# Substitutions in a nanobody against a Crossiella ESAT-6-like protein

The binder, a nanobody, covered a helical surface of an ESAT-6-like protein from Crossiella, where acidic and polar side chains lay among small hydrophobic ones. All structures and outcomes described here were computational predictions, untested by experiment.

Target sequence: MSGQIHGAVSGIAQTGTAATNIAQSIDGHRQRATAQADALSGAWEGQAKVSFDQAFDNWVTGVQRVVASLTELGENVTFASRTYEQQDQDSASGFAGLTSH

Starting nanobody: EVQLLESGGGLVQPGGSLRLSCAASGRTSYISAMGWFRQAPGKGREFVATIAILLDSTYYGDSVKGRFTISRDNSKNTAYLQMNSLRAEDTAVYYCAASTIVGKVLTSESDYAYWGQGTQVTVSS

Predicted structure:
Amino acid sequence: MSGQIHGAVSGIAQTGTAATNIAQSIDGHRQRATAQADALSGAWEGQAKVSFDQAFDNWVTGVQRVVASLTELGENVTFASRTYEQQDQDSASGFAGLTSH
Amino acid sequence: EVQLLESGGGLVQPGGSLRLSCAASGRTSYISAMGWFRQAPGKGREFVATIAILLDSTYYGDSVKGRFTISRDNSKNTAYLQMNSLRAEDTAVYYCAASTIVGKVLTSESDYAYWGQGTQVTVSS
Repeated sequence: MSGQIHGAVSGIAQTGTAATNIAQSIDGHRQRATAQADALSGAWEGQAKVSFDQAFDNWVTGVQRVVASLTELGENVTFASRTYEQQDQDSASGFAGLTSH
Repeated sequence: EVQLLESGGGLVQPGGSLRLSCAASGRTSYISAMGWFRQAPGKGREFVATIAILLDSTYYGDSVKGRFTISRDNSKNTAYLQMNSLRAEDTAVYYCAASTIVGKVLTSESDYAYWGQGTQVTVSS
């Protein structure tokens, strides 16, 4: 069970890191889309621009919520794996202390 | 597109308190964080504090931890910096800043796209 726990903890930690890296990548793409939309904004006037800006702002806030949620998930998974790993080490250390003393 | 208006600066004695406010207006729907930087005479701009809106999390520069508190009123797009136990080295122009970036801790000037004009805080006996 101990070897399976260590392997699972490592995989969980890698998944947490991957999730936060993916979240940062998504926000990078969102930032590029925002820059492109800002550049386009100067080429328009009138109600079509207003409607586009509203839709784009809604899309931006939606992406931001996804990024925030994925970041939080990745951090929670990473935190859980470190807590689990620390508890396993504490148990092993406690046993070693008993046998030594 | 986004305008930031700081207020609350002034002269205060060491050990005193001030509260800075920063109101955001304009295209504010996707501001994801608001923060404060400061610049003392002859020095570069130093990170003070930031609040990430969606996660409601805060982060502080080492020189102000435990003395300064950042908060926000979402309904008014306003961030506040409560500054307690002020010291002479806190004397600076304080700048409000806003970002649209999510997914990392925003402690660099380059993380912030929008800036206020600054408000002077002077701590002098």

Numbering ran sequentially along each chain rather than by an antibody scheme. All substitutions were in the binder's three recognition loops, CDR1, CDR2 and CDR3. Each variant was made from, and compared with, the current lead, initially the starting nanobody.

## T100V + V102I

In CDR3, T100 hydrogen-bonded to target R30 and made backbone hydrogen bonds with target R30 and Q64. V102 lay against target Q64, V67 and A68, with a backbone hydrogen bond to target D27. With T100V + V102I swapped in, the nanobody ended up a much weaker predicted binder. No reliable pose emerged. Valine lacks threonine's hydroxyl and isoleucine adds bulk, so lost hydrogen bonding or crowding may have been responsible.

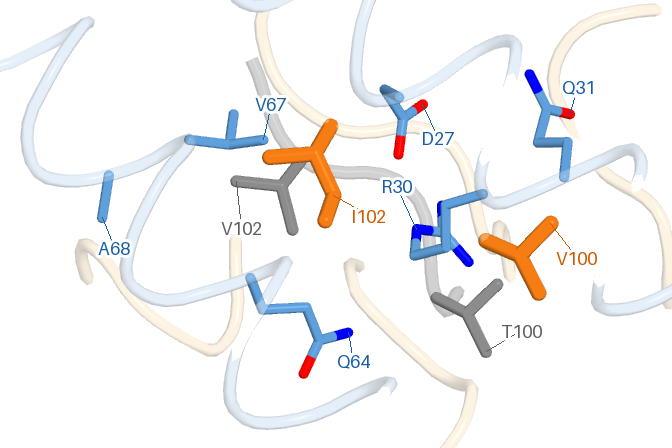
V102I and T100V near target D27, R30, Q64 and V67, with old side chains gray, new ones orange and target residues blue. Here and below, any dashes link polar atoms that lie close in one sampled model; a bond that most other predictions lack is treated as absent in the text.

## Y30S + I101Y

Binder Y30, in CDR1, rested on target D57 and V60 and made a backbone hydrogen bond with target Q64, while I101 in CDR3 touched target Q31. Our calculations indicated that Y30S + I101Y strongly disfavored complex formation. The binder's placement became uncertain. Serine may have been too short to reach across the surface, or tyrosine too large beside target Q31.

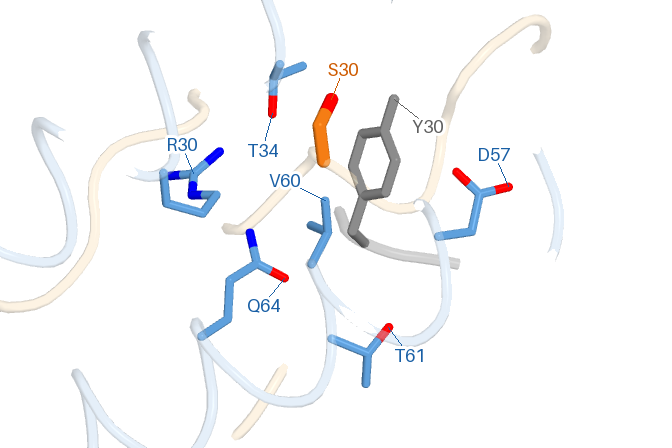
Y30S near target D57, V60 and Q64.

## S32N + L54F

S32 in CDR1 only grazed target Q64, and L54 in CDR2 sat against target Q64 and A68. In silico, S32N + L54F lowered affinity. The complex could not be modelled with confidence. Both side chains grew, possibly crowding target Q64.

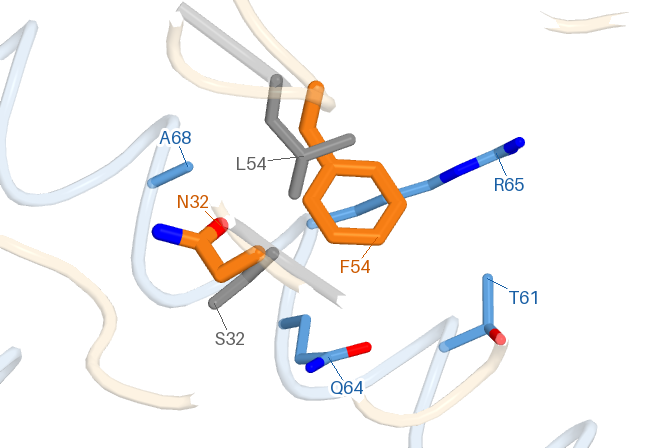
L54F and S32N near target Q64, R65 and A68.

## S29V + Y30L + L55M

Binder S29 hydrogen-bonded to target D57, binder Y30 covered target D57 and V60, and L55 in CDR2 contacted target A68 and E72. The predicted interaction of the S29V + Y30L + L55M variant lost strength against the current lead. Its binding geometry was unresolved. Valine and leucine cannot donate side-chain hydrogen bonds, which may have suited the acidic target D57 poorly.

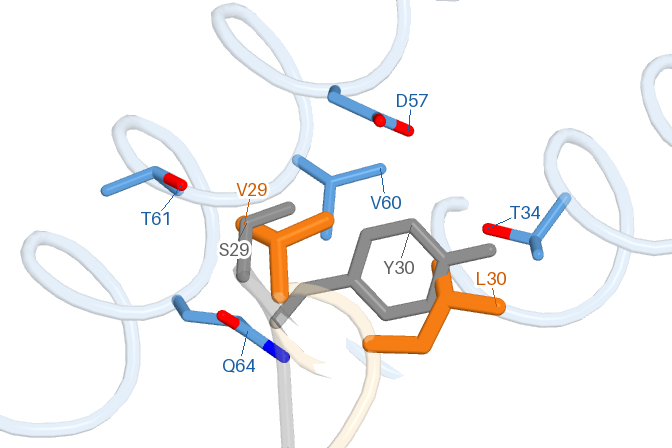
Y30L and S29V near target D57, V60 and T61.

## R27H + S32Y + V102T

R27 in CDR1 formed salt bridges with target D53 and D57. Binder S32 skimmed target Q64, and binder V102 lay on target Q64, V67 and A68. Placed in the current lead, R27H + S32Y + V102T seemed highly unfavorable to binding in the prediction. No dependable pose was found. Histidine, shorter than arginine and mostly uncharged, probably could not sustain the salt bridges, although either accompanying substitution could also have contributed.

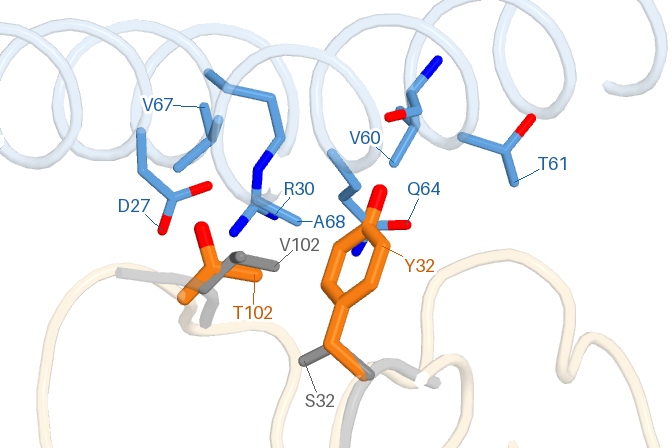
V102T and S32Y, overlaid on the earlier design's pose, near target Q64, V67 and A68.

## S32D + V102R

Binder S32 lay at the edge of target Q64, and binder V102 met the hydrophobic target V67 and A68. Against the current lead, predicted binding of S32D + V102R was far weaker. The arrangement of the chains was uncertain. Arginine plausibly fitted poorly in valine's compact site, and aspartate brought negative charge toward an already acidic face.

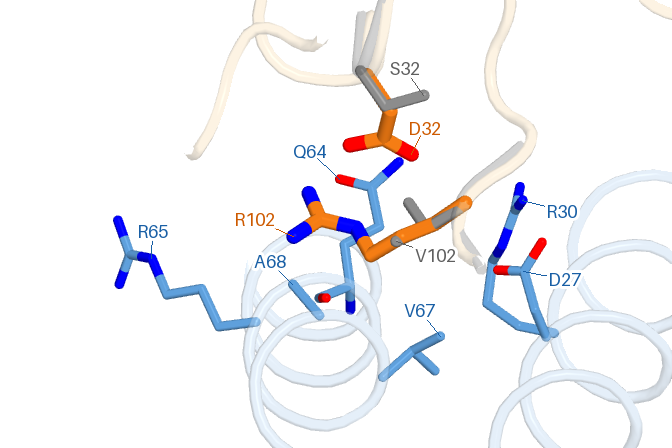
V102R and S32D, overlaid on the earlier design's pose, near target D27, Q64 and V67.

## A33S + G103Q

A33 in CDR1 had no persistent target contact, and G103 in CDR3 made a backbone hydrogen bond with target Q24. Swapping in A33S + G103Q gave a stronger predicted binder, which became the current lead.

Binder S33 still made no stable contact, and Q103 only brushed target Q24. New packing appeared elsewhere: binder L55 against target T71, binder V102 against target D27 and binder K104 against target E75. The substituted residues' own contacts did not explain the gain, which may have come from a small resettling of the loops.

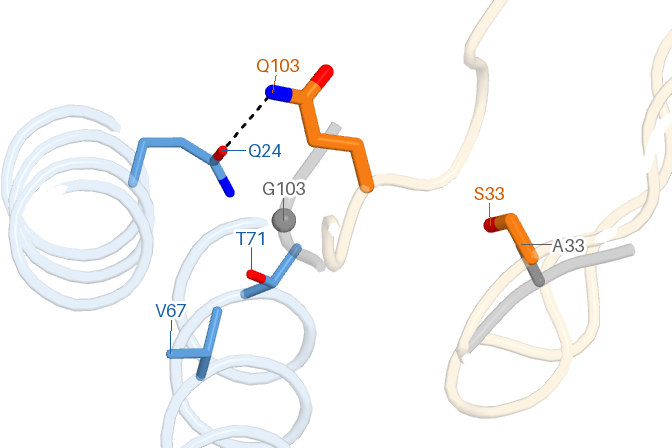
G103Q and A33S with target Q24, V67 and T71.

## D56G + I101N + K104P

D56 in CDR2 had no lasting contact, binder I101 touched target Q31, and K104 in CDR3 formed a salt bridge with target E75. Calculations indicated that D56G + I101N + K104P heavily disfavored complex formation. No pose could be trusted. Proline removed the positive charge and restricted the backbone, while asparagine offered less nonpolar surface than isoleucine; either could have unsettled CDR3.

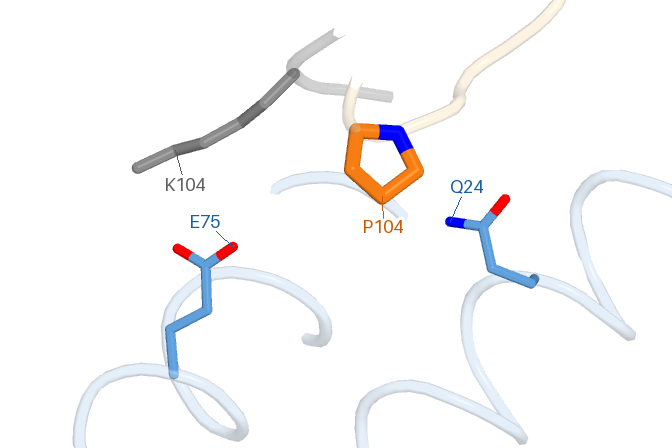
K104P, overlaid on the earlier design's pose, near target Q24 and E75.

## Y30W + V102H

Binder Y30 lay across target D57 and V60, and binder V102 nestled among target D27, Q64, V67 and A68. In silico, Y30W + V102H sharply lowered affinity. The binding mode was left undefined. Both replacements were bulkier, and a rigid, polar histidine ring may have been especially awkward in valine's place.

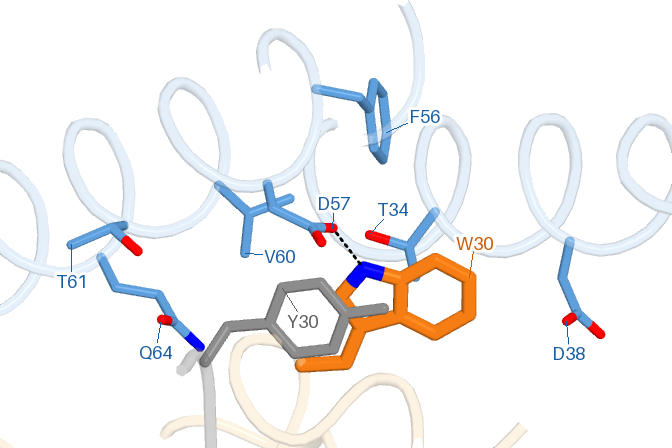
Y30W near target F56, D57 and V60.

## Y30Q + K104R

Binder Y30 contacted target D57 and V60 without a side-chain hydrogen bond, and binder K104 paired with target E75. The modelled interaction of the Y30Q + K104R variant gained strength over the current lead, and both substitutions were carried forward.

Binder Q30 hydrogen-bonded to target D57 while keeping the contact with target V60 and the backbone bond to target Q64. Binder R104 preserved the salt bridge to target E75. A flexible hydrogen-bond donor plausibly suited the aspartate better than an aromatic ring did, though neither substitution was tested alone.

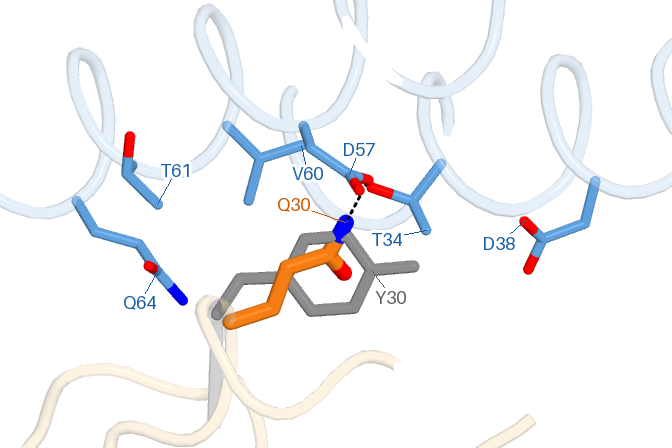
Y30Q near target D57, V60 and Q64.

## Q30R + S32T + A113D

Binder Q30 hydrogen-bonded to target D57 and touched target V60, binder S32 made marginal contact with target Q64, and A113 in CDR3 had no consistent contact. In the prediction, Q30R + S32T + A113D appeared favorable to binding, and this variant became the current lead.

Binder R30 formed salt bridges with target D38 and D57 and kept the backbone bond to target Q64, though not the packing against target V60. Binder T32 settled against target Q64, while D113 made no steady contact. Binder R27 now also paired with target D38, retaining its salt bridge to target D57 and only packing against target D53. Better charge complementarity and threonine's added methyl group were plausible, but inseparable, explanations.

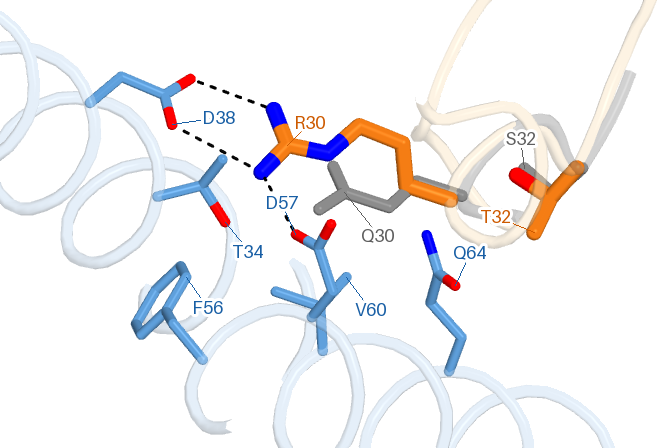
Q30R and S32T near target D38, D57 and Q64.

## R27S + S29K + R30Y

Binder R27 and R30 both formed salt bridges with target D38 and D57, while binder S29 now only skirted target D57, T61 and Q64. Compared with the current lead, R27S + S29K + R30Y was predicted to bind more weakly.

Binder S27 lost steady contact, and K29 leaned on target T61 without forming a salt bridge. Binder Y30 lay on target D57, V60 and T61, keeping the backbone bond to target Q64, and binder R104 gained packing against target E75. The added packing apparently did not compensate for the lost charge pairing.

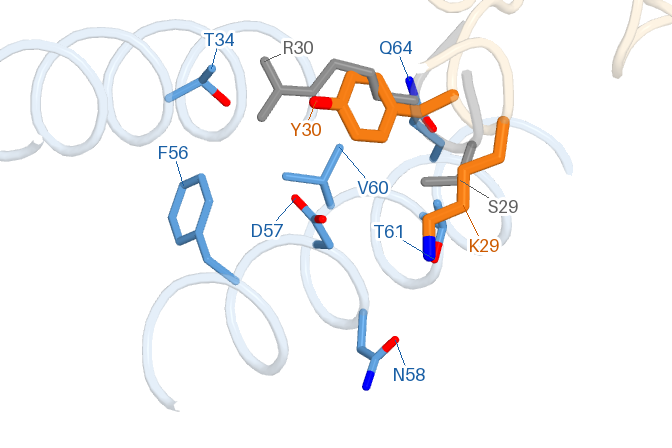
R30Y and S29K near target D57, V60 and T61.

## R27N + L55R + T100R

Binder R27 paired with target D38 and D57, binder L55 rested on target A68, T71 and E72, and binder T100 hydrogen-bonded with target R30 and Q64. Swapping in R27N + L55R + T100R left a far weaker predicted binder. It had no well-defined placement. Asparagine could not form the salt bridges, and binder R100 may have been repelled by target R30. Any attraction between binder R55 and target E72 was evidently insufficient.

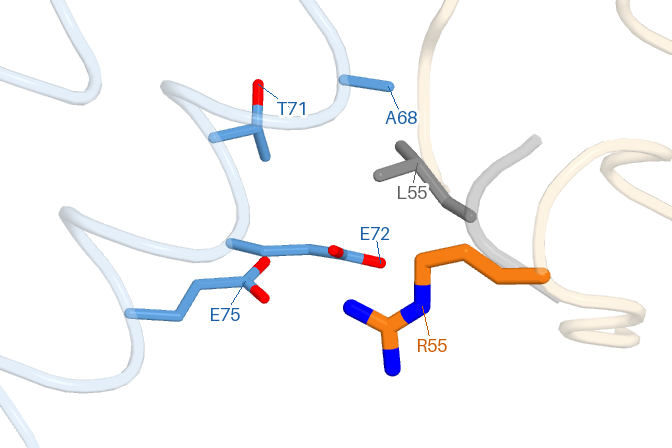
L55R, overlaid on the earlier design's pose, near target A68, T71 and E72.

## T100Y + V102G

Binder T100 bonded with target R30 and Q64, and binder V102 filled the space beside target V67 and A68. Our calculations indicated that T100Y + V102G greatly disfavored complex formation. No convincing complex was obtained. Tyrosine's hydroxyl lies much farther from the backbone than threonine's, and glycine probably removed packing and loosened the loop.

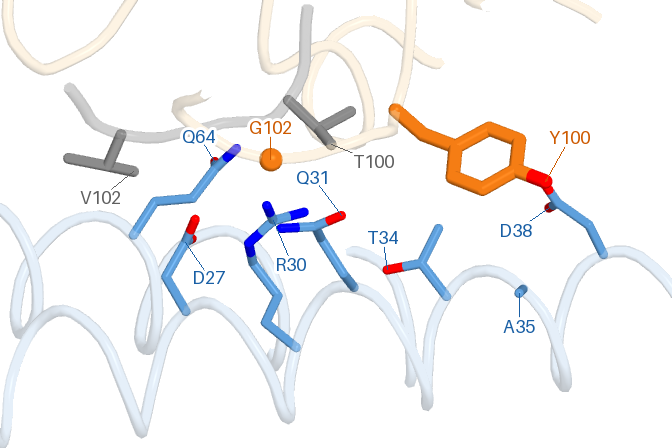
T100Y and V102G near target D27, R30 and Q64.

## R27I + T100V

Binder R27 engaged target D38, D53 and D57, and binder T100 hydrogen-bonded to target R30. In silico, R27I + T100V reduced affinity by a large margin. The pose was unreliable. Valine closely matches threonine's shape, so the recurring loss with T100V hinted that the hydroxyl mattered, but removing arginine's charge could also have accounted for this result.

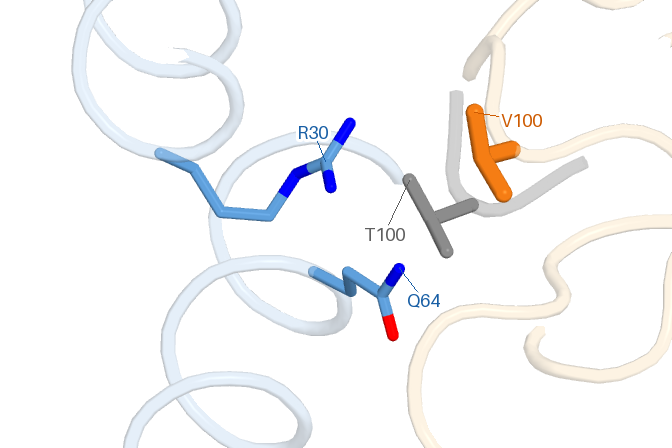
T100V near target R30 and Q64.

## I101N + R104T

Binder I101 lay against target Q31, and binder R104 formed a salt bridge with target E75. The computed interaction of the I101N + R104T variant lost much of the current lead's strength. Its orientation on the target was unclear. As with I101N and K104P earlier, reduced hydrophobic packing coincided with loss of the charge facing target E75, so the two effects could not be separated.

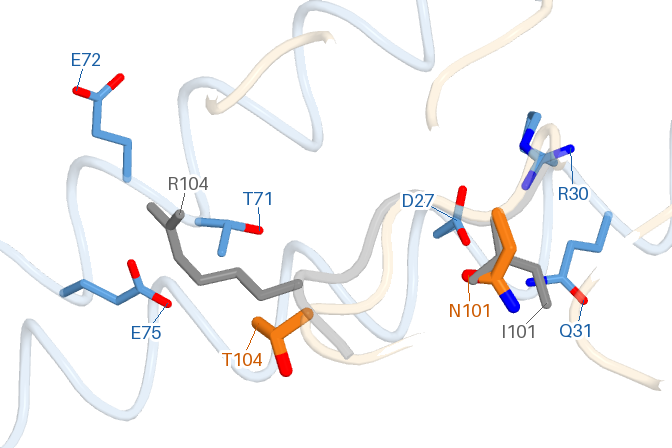
I101N and R104T near target Q31 and E75.

## L55Y + I101H + V102Q

Binder L55 contacted target A68, T71 and E72, binder I101 touched target Q31, and binder V102 met target D27, Q64, V67 and A68. Introduced into the current lead, L55Y + I101H + V102Q seemed very unfavorable to predicted binding. No credible pose resulted. Replacing aliphatic side chains with more polar, differently shaped ones probably disrupted their close fit.

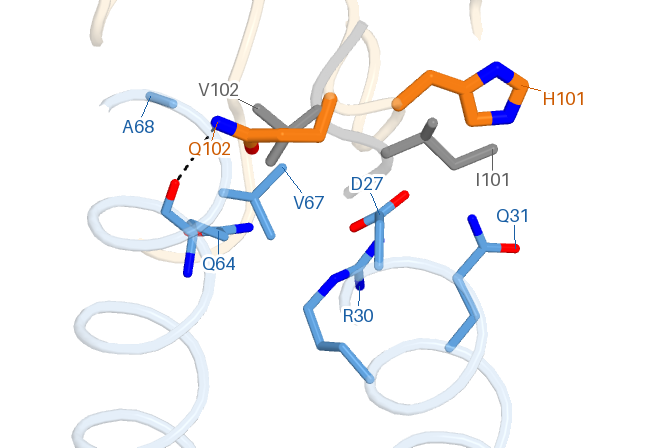
V102Q and I101H near target D27, Q31 and V67.

## L54T + V102E

Binder L54 and V102 both lay against target Q64 and A68, with V102 also touching target D27 and V67. Relative to the current lead, computed binding of L54T + V102E was much weaker. The binder could not be placed with certainty. Glutamate put negative charge near target D27 and a hydrophobic patch, and threonine may have been too short to replace leucine.

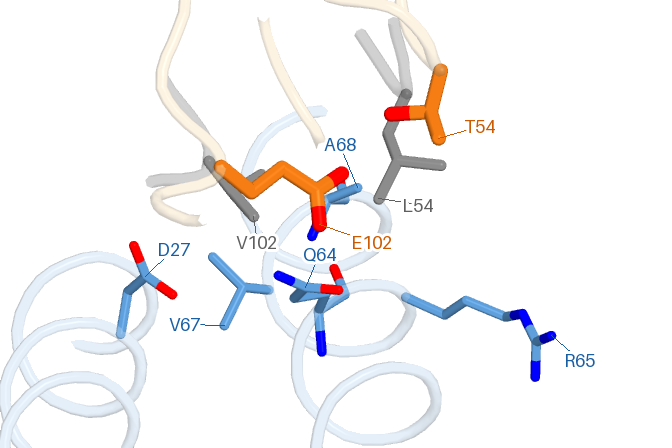
V102E and L54T, overlaid on the earlier design's pose, near target D27, Q64, V67 and A68.

## The final design

The best design was the Q30R + S32T + A113D variant, which differed from the start by Y30R + S32T + A33S + G103Q + K104R + A113D. It had a confidently modelled interface and was predicted to bind far more strongly than the starting nanobody.

Final sequence: EVQLLESGGGLVQPGGSLRLSCAASGRTSRITSMGWFRQAPGKGREFVATIAILLDSTYYGDSVKGRFTISRDNSKNTAYLQMNSLRAEDTAVYYCAASTIVQRVLTSESDYDYWGQGTQVTVSS

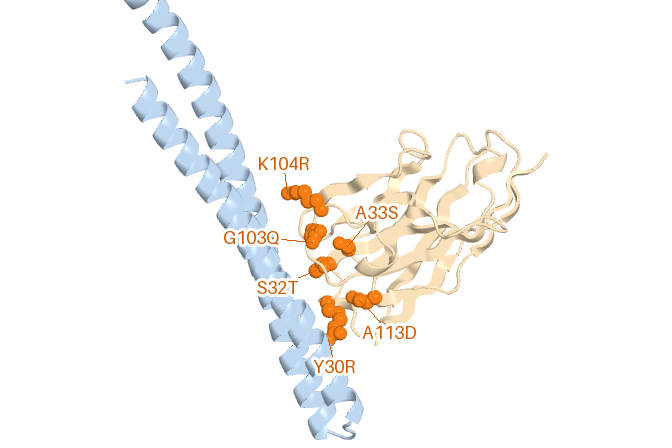
The whole final complex, with the target pale blue, the binder pale orange and side chains that differ from the start as orange spheres.

## What the predictions favored on this target

The predictions favored long, positively charged side chains opposite the target's acidic residues: arginine at binder positions 27 and 30 for target D38 and D57, and arginine or lysine at binder position 104 for target E75.

Elsewhere they favored compact side chains. Binder T100 supplied hydrogen bonds to target R30 and Q64, and binder T32 fitted against target Q64. Aliphatic binder residues carried the remaining packing, with I101 on target Q31, V102 among target D27, Q64, V67 and A68, and L54 and L55 along the helix from target Q64 to E72. Binder S33, Q103 and D113 accompanied predicted gains without a clear contact role.

Changes to avoid included removing the positive charges, placing aromatic or acidic residues at binder position 32, and replacing binder L54, L55, T100, I101 or V102. Every variant that altered V102 was predicted to bind far more weakly, even with the similar isoleucine or threonine. Because all variants combined substitutions, these preferences remained inferences about individual positions.